Interviewer: The target is an IS110 family transposase from Actinomycetes, possibly just one domain of it.

Its sequence is: MAMDRVIIGAVPHKLSVTIEARDSREILRATGRFGTDARSHRQLLQVARQWPERIWAVDGANGIGRPLTQRLLAEGERVLDVLAKLAARAGQGRP

The starting minibinder, 63 residues long, is: MSPREVFEARFREIARLLKNGPIDSPEFRRALRELVSLSIRFLRFVDGFEPLSAERRARRARR

Computed backbone of the complex, before any changes:
């Protein structure tokens, strides 16, 4: 059976990140809450590595989720930033 | 409203629900599920929307 791409929804809070991962059929693959320190971030990445094809959907990627997004991108992860993509199309274009 | 504007409005509403609700509330869980579901649908929309001219870049972008 071919490996499905997993979408990892990530909601950052002040001291934690809540995740929900689903495959392309929207079947739940994992849920969890992780701290924001470096050790907890490594644990989060270890969970995500079980899915070879994955994309992170980070809530507030340009706001409260920007630190998480930047760390993920630095790790080579793919992050979906829908609102930034949509805003860039509106002609405002400045990061 | 264009389809992209519809996606934007939905993502913004989901973000409000995620910010305003208690982490364990039914509304928070529903909003988190919707975040993921809408992201899956958005990715399909982008793939289906771009394929005719240059979006066959899967062969190139795999590098």
């Amino acid at each position: 059976m071919a490996m499905d791409r997993v979408i990892i929804g990530a909601v950052p809070h002040k001291l934690s990140v809540t995740i929900e991962a689903r495959d392309s059929r929207e079947i739940l693959r994992a849920t969890g809450r992780f701290g924001t320190d470096a050790r907890s971030h490594r644990q989060l990445l270890q969970v995500a590595r079980q899915w070879p094809e994955r994309i992170w959907a980070v809530d507030g990627a340009n706001g409260i989720g920007r630190p998480l997004t930047q760390r993920l991108l630095a790790e080579g992860e793919r992050v979906l930033d829908v609102l930034a993509k949509l805003a860039a199309r509106a002609g405002q274009g400045r990061p | 409203m264009s389809p992209r504007e519809v996606f934007e409005a939905r993502f913004r509403e989901i973000a409000r629900l995620l910010k305003n609700g208690p982490i364990d509330s039914p509304e928070f869980r529903r909003a988190l599920r919707e975040l993921v579901s809408l992201s899956i649908r958005f990715l399909r929309f982008v793939d289906g929307f771009e394929p005719l001219s240059a979006e066959r870049r899967a062969r190139r972008a795999r590098r």

What is the site like?

Designer: It is mostly a surface of strands and adjoining loops, mixing hydrophobic and charged side chains. All the structures and binding effects we discuss are computed predictions, not measurements.

Interviewer: Each variant builds on the best binder so far, the parent sequence. What comes of Ile23Leu in a loop, with Phe28Tyr and Arg44Met in helix 2?

Designer: The modelled interface deteriorates. Leu23 still rests against target His13, and Tyr28 keeps the ring's contacts while adding hydrogen bonds to target His13 and Thr18. Met44, however, loses arginine's hydrogen bond to the backbone of target Ser24. No single replacement can be blamed.

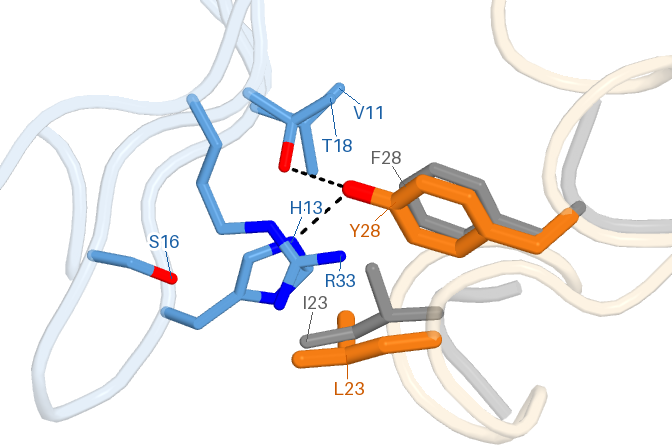
Phe28Tyr and Ile23Leu near target Val11, His13 and Thr18, with old side chains gray, new ones orange and target residues blue. In every panel, a dashed line is a polar contact in that particular model; some don't hold up in repeat predictions, and the text doesn't count them.

Interviewer: What about Phe49Trp in helix 3?

Designer: The modelled interface is essentially unchanged. Neither ring makes lasting contact with the target here, and the parent sequence stays.

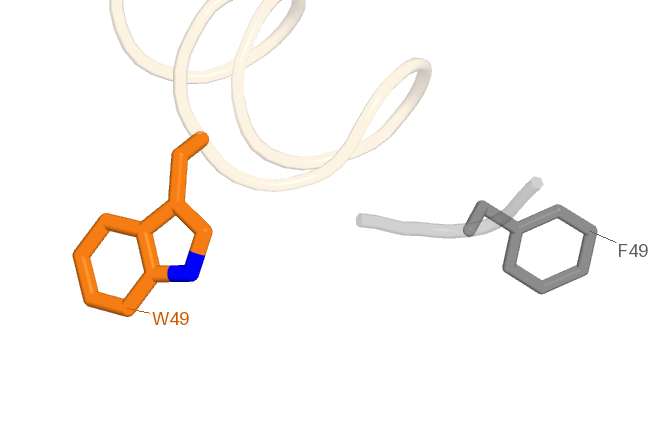
Phe49Trp, with the old binder laid onto the new pose and no target residue close enough to draw.

Interviewer: And Arg10Lys in helix 1?

Designer: Again the modelled interface holds level, so Arg10 remains. One positive side chain replaces another, and neither engages the target.

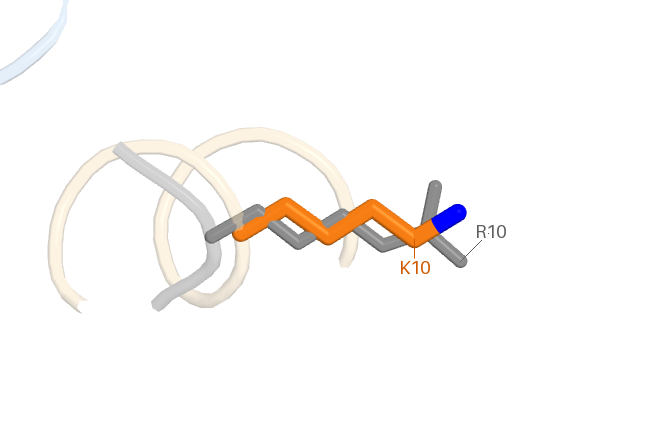
Arg10Lys, with no target residue near enough to show.

Interviewer: What does Val36Ala do in helix 2?

Designer: The modelled interface deteriorates sharply. Valine lies against target Ile7, Glu20 and Arg22, whereas with alanine the binder cannot be placed reliably. Valine's two extra methyl groups probably fill space that helps seat the helix.

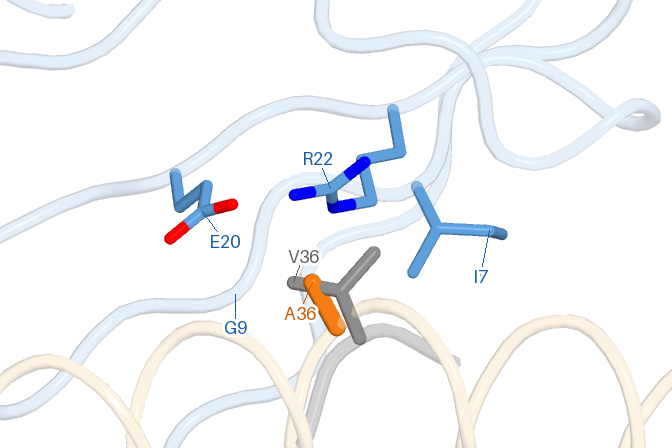
Val36Ala beside target Ile7, Gly9, Glu20 and Arg22.

Interviewer: Suppose Val36Leu comes with Glu8Asn in helix 1 and Ser39Glu in helix 2?

Designer: That brings a large deterioration in the modelled interface, with no dependable pose. In the parent sequence, Glu8 touches target Leu86, and Ser39 grazes target Ile7, Ala57 and Leu80. Leucine may crowd valine's space, or glutamate may put charge on a hydrophobic patch, but the effects are not separated.

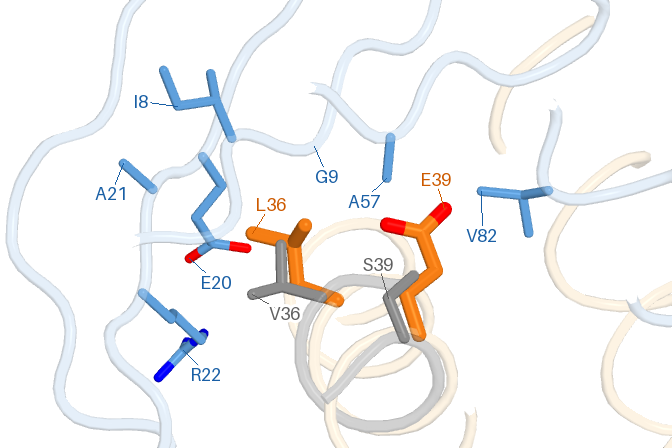
Val36Leu and Ser39Glu near target Glu20, Arg22, Ala57 and Val82.

Interviewer: How about Glu8Asp and Leu18Glu in helix 1, plus Leu43Ile in helix 2?

Designer: The modelled interface deteriorates severely, and the binder's placement is uncertain. The original Leu18 meets target Val11 and Asp59, so glutamate there could face repulsion. Leu43 fits against target Ile7, Ile55 and Leu80, where different branching might also matter.

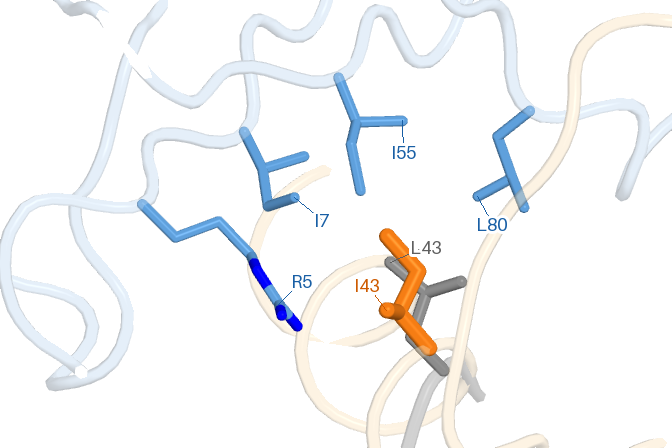
Leu43Ile with target Arg5, Ile7, Ile55 and Leu80.

Interviewer: What if Glu8Asp is combined with Phe28Trp and Phe49Trp?

Designer: The modelled interface improves, and this becomes the parent sequence. Trp28 covers target Val11, His13 and Thr18, as phenylalanine does. Binder positions 4 and 8 leave target Leu86, Asp8 only brushes target Lys85, and Arg4 moves away from the like charge of target Arg89. Trp49 still has no stable partner. The broader ring at 28 or reduced repulsion could help, though neither is isolated.

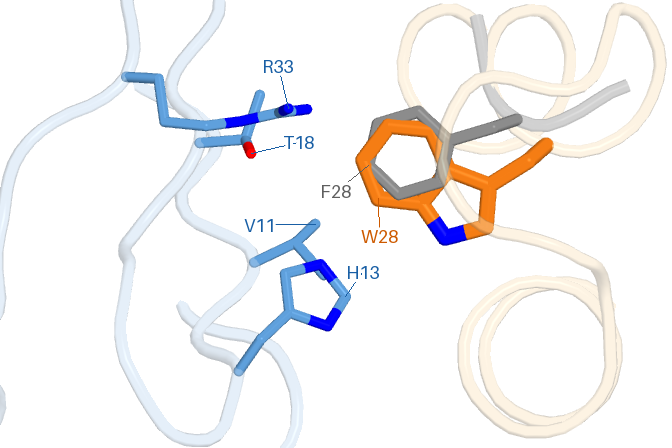
Phe28Trp against target Val11, His13, Thr18 and Arg33.

Interviewer: What follows from Ala15Ser in helix 1?

Designer: It improves the modelled interface and is carried forward. Serine keeps alanine's contact with target Leu83 and adds a hydrogen bond to target Asp59, a plausible source of the gain. The pose also shifts, bringing Trp49 onto target Ile55, Val79 and Leu80, while Leu18 leaves target Asp59.

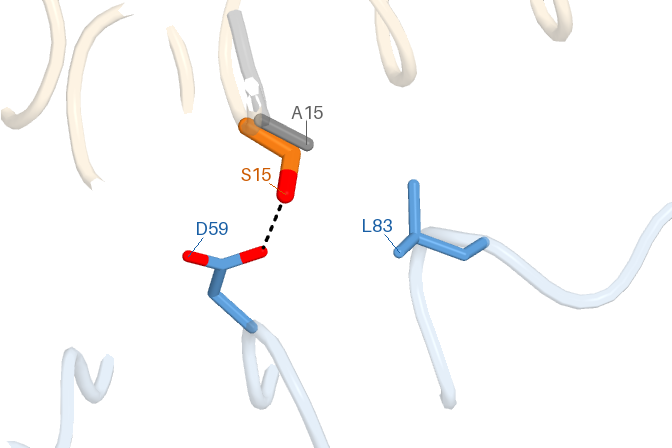
Ala15Ser beside target Asp59 and Leu83.

Interviewer: And Val46Thr in helix 2?

Designer: The modelled interface stays about the same. The side chains are similar in shape and neither holds a target contact, so the parent sequence stands.

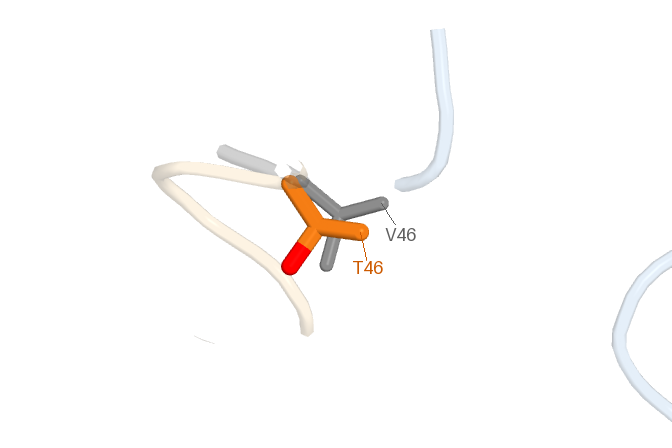
Val46Thr, with no target residue within drawing range.

Interviewer: What about Arg4Tyr in helix 1, with Pro51Lys and Arg57Ala in helix 3?

Designer: Together they make the modelled interface deteriorate. Tyr4 reaches target Arg89, but Lys51 loses proline's light contact with target Arg78 and Val79. Ala57 gives up a hydrogen bond to target Asn62, while also removing a like charge near target Arg66. The binder shifts, taking Trp49 off target Ile55 and Val79.

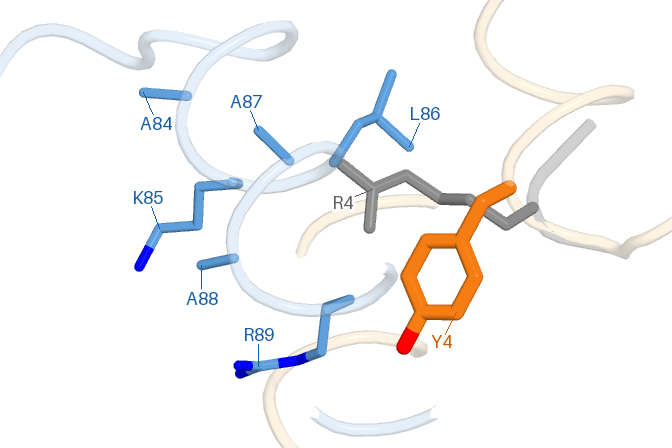
Arg4Tyr near target Ala84 through Arg89.

Interviewer: What does Arg4Tyr do alone?

Designer: The modelled interface deteriorates here too. Arginine only skims the target, while tyrosine lies against target Leu86 and Arg89. In the altered pose, Leu35 loses target Val82, and both Leu43 and Trp49 lose target Ile55. The local gain seems to cost hydrophobic packing elsewhere.

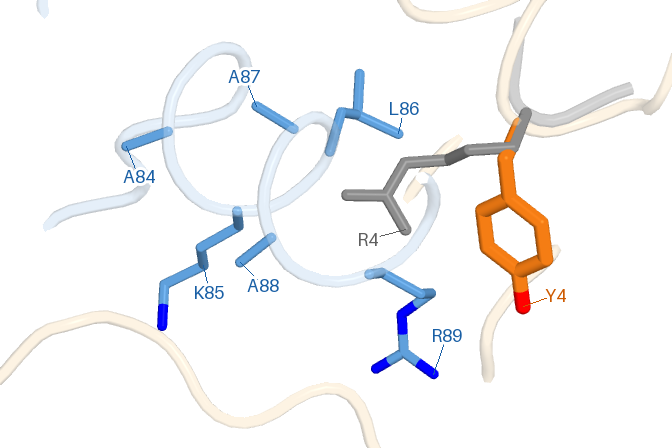
Arg4Tyr alone, with target Lys85, Leu86 and Arg89 among the residues drawn.

Interviewer: How do Arg4Lys, Leu18Phe and Leu52Pro fare?

Designer: The modelled interface deteriorates greatly. The pose moves, Lys4 remains marginal, and Phe18 keeps target Val11 while adding target Asp59. In helix 3, Pro52 loses leucine's contact with target Leu73 and its backbone hydrogen bond with target Val79. Proline lacks an amide hydrogen and restricts the backbone, making it a reasonable but unproven suspect.

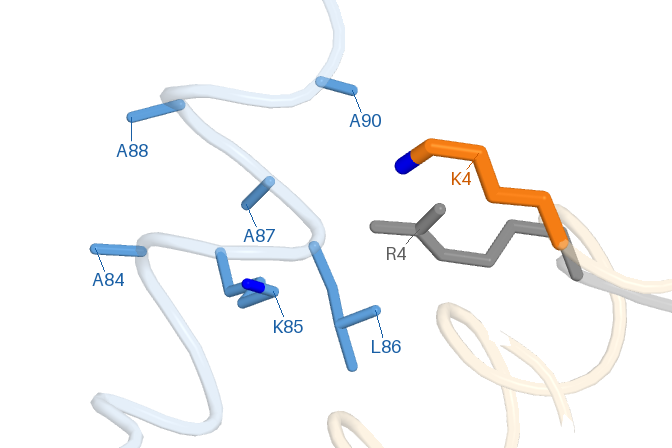
Arg4Lys near target Lys85, Leu86 and Ala87.

Interviewer: And Ile23Arg in the loop, with Arg33Leu and Ile40Val in helix 2?

Designer: There is a steep deterioration in the modelled interface. Arg23 adds a hydrogen bond to target His13, and Leu33 stays on target Arg22 without the like charge. The smaller Val40 keeps target Ile7 but trades target Glu26 for Ser24 as the pose changes. These contacts do not readily explain so large a loss.

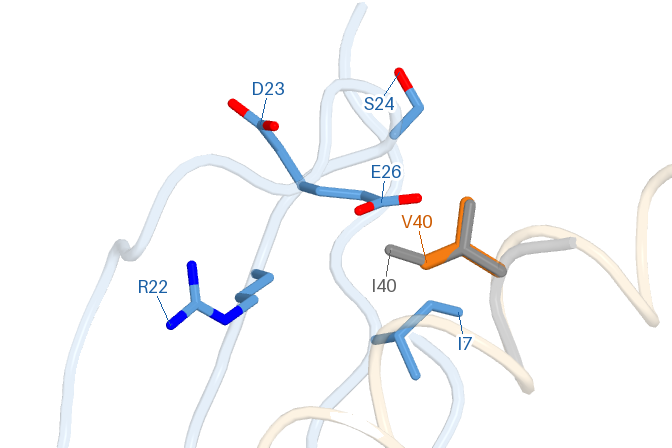
Ile40Val among target Ile7, Arg22, Ser24 and Glu26.

Interviewer: What happens with Arg12Met in helix 1, Leu43Glu and Arg57Ala?

Designer: The modelled interface deteriorates heavily. Position 12 hardly reaches target Leu83 either way. Glu43 gains a salt bridge to target Arg5 but loses target Ile7, Ala57 drops the bond to target Asn62, and Trp49 slips off target Ile55 and Val79. Charge on the hydrophobic patch may contribute.

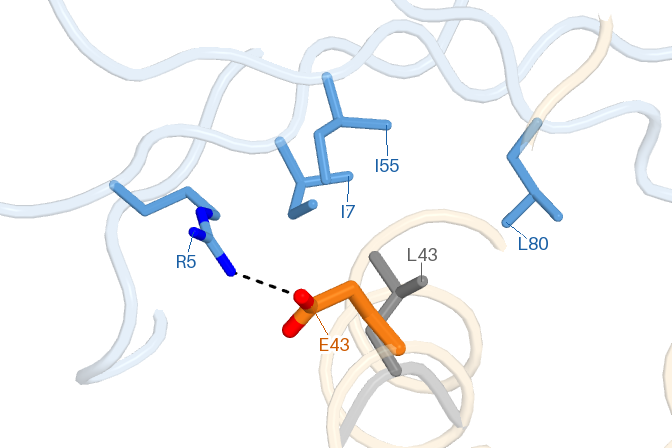
Leu43Glu beside target Arg5, Ile7, Ile55 and Leu80.

Interviewer: What about Leu18Val by itself?

Designer: The modelled interface deteriorates sharply. Valine still touches target Val11, but binder Trp28 no longer does. Leucine's longer reach probably lets the two binder residues pack together around that spot.

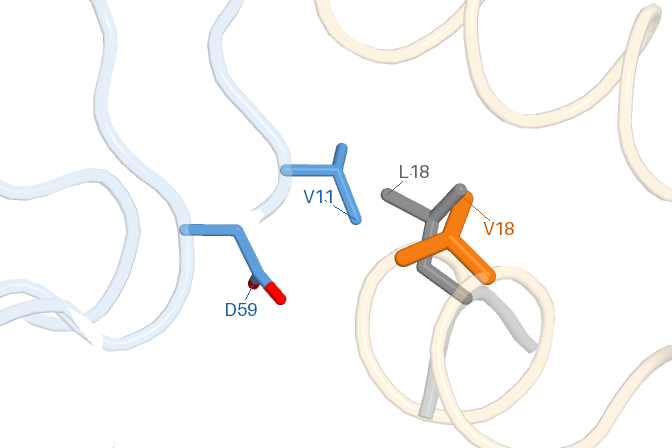
Leu18Val with target Val11 and Asp59.

Interviewer: What comes of Ser39Ala, Val46Thr and Pro51Lys?

Designer: The modelled interface improves greatly, and all three enter the parent sequence. Ala39, like serine, lightly touches target Ile7, Ala57 and Leu80, while Thr46 and Lys51 have no lasting target contacts. The binder resettles, with Trp49 gaining target Arg5, Ile7 and Glu53 and leaving target Val79 and Leu80. Removing a hydroxyl may suit the nonpolar patch, and removing proline may free helix 3, but neither effect is isolated.

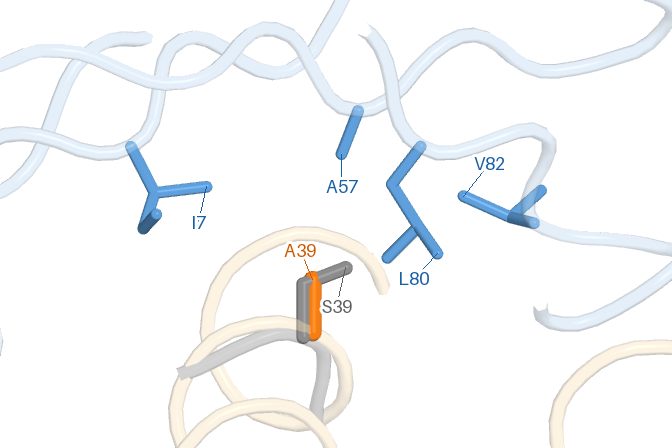
Ser39Ala near target Ile7, Ala57, Leu80 and Val82.

Interviewer: How about Asp24Leu in the loop, Ser37Glu in helix 2 and Arg59Glu in helix 3?

Designer: This variant's modelled interface deteriorates severely. Leu24 loses the salt bridge to target Arg33, and Glu59 loses a hydrogen bond to the backbone of target Glu77. Glu37 replaces a hydrogen bond to target Glu26 with a nearby like charge. Each could contribute.

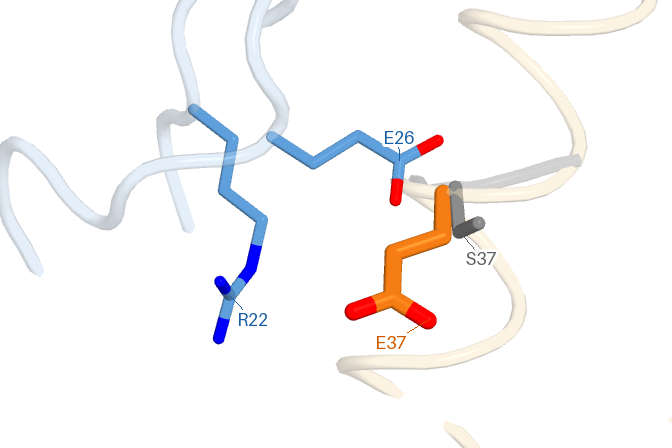
Ser37Glu beside target Arg22 and Glu26.

Interviewer: And Leu43Asp alone?

Designer: A large deterioration of the modelled interface follows. Aspartate forms a salt bridge with target Arg5 but gives up target Ile55 and Leu80. The pose shifts, and Asp8 loses the salt bridge to target Lys85 that it has in the current parent sequence. A charge pair apparently cannot replace leucine's hydrophobic fit.

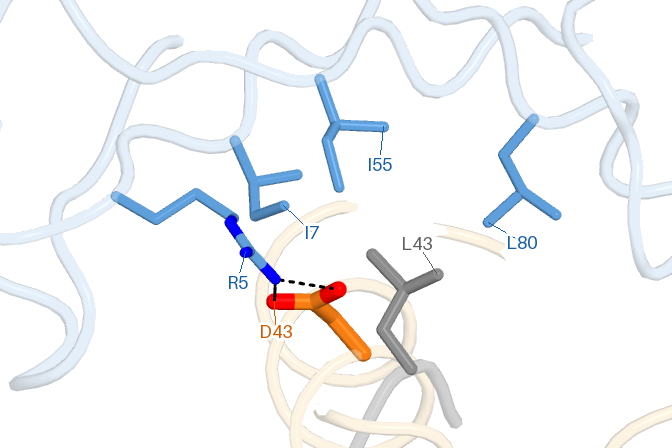
Leu43Asp among target Arg5, Ile7, Ile55 and Leu80.

Interviewer: What does Phe42Asp do in helix 2?

Designer: The modelled interface deteriorates greatly. Phenylalanine lies against target Leu80 and Lys85. Aspartate loses the former and makes salt bridges to target Lys85 and Arg89, while Asp8 loses its own bridge and Phe11 leaves target Val82. The new charge may compete for the lysine as well as sacrificing the ring's packing.

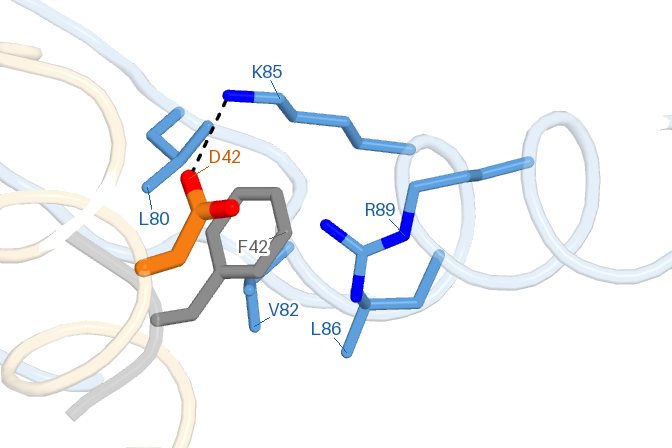
Phe42Asp near target Leu80, Val82, Lys85 and Arg89.

Interviewer: Which design is best overall?

Designer: The one carrying Glu8Asp, Ala15Ser, Phe28Trp, Ser39Ala, Val46Thr, Phe49Trp and Pro51Lys. Its modelled interface is far better than the starting one and is predicted with confidence.

Its sequence is: MSPREVFDARFREISRLLKNGPIDSPEWRRALRELVSLAIRFLRFTDGWEKLSAERRARRARR

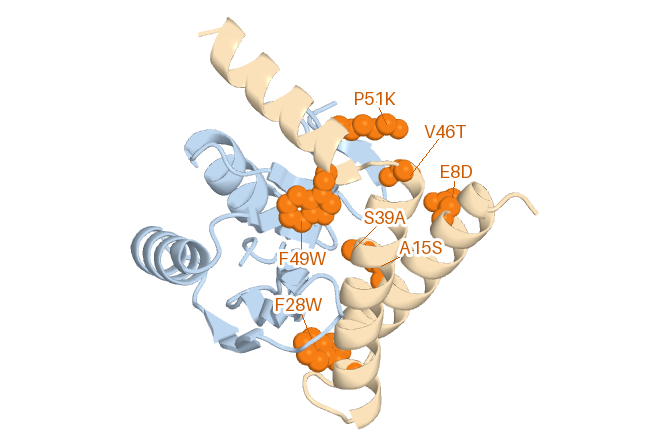
The whole final complex, with the target pale blue, the binder pale orange and side chains that differ from the start as orange spheres.

Interviewer: So what does this target want from a binder?

Designer: The predictions favor closely fitted hydrophobic side chains along helix 2: Val36 against target Ile7, Glu20 and Arg22, Phe42 against target Leu80, and Leu43 against target Ile7, Ile55 and Leu80. They also favor Leu18 on target Val11. Tryptophans at 28 and 49 and a small, nonpolar Ala39 belong to the preferred design, although their support comes from combined replacements.

Around that core, they favor a small hydrogen bond donor at 15 for target Asp59. The best design also pairs Asp8 with target Lys85, Asp24 with target Arg33, and Ser37 with target Glu26. Combined variants suggest avoiding an acid at 37 or proline at 52. More directly, the predictions argue against shortening Leu18 or Val36, putting tyrosine at 4, or exchanging the hydrophobic residues at 42 and 43 for acids, even when new salt bridges form.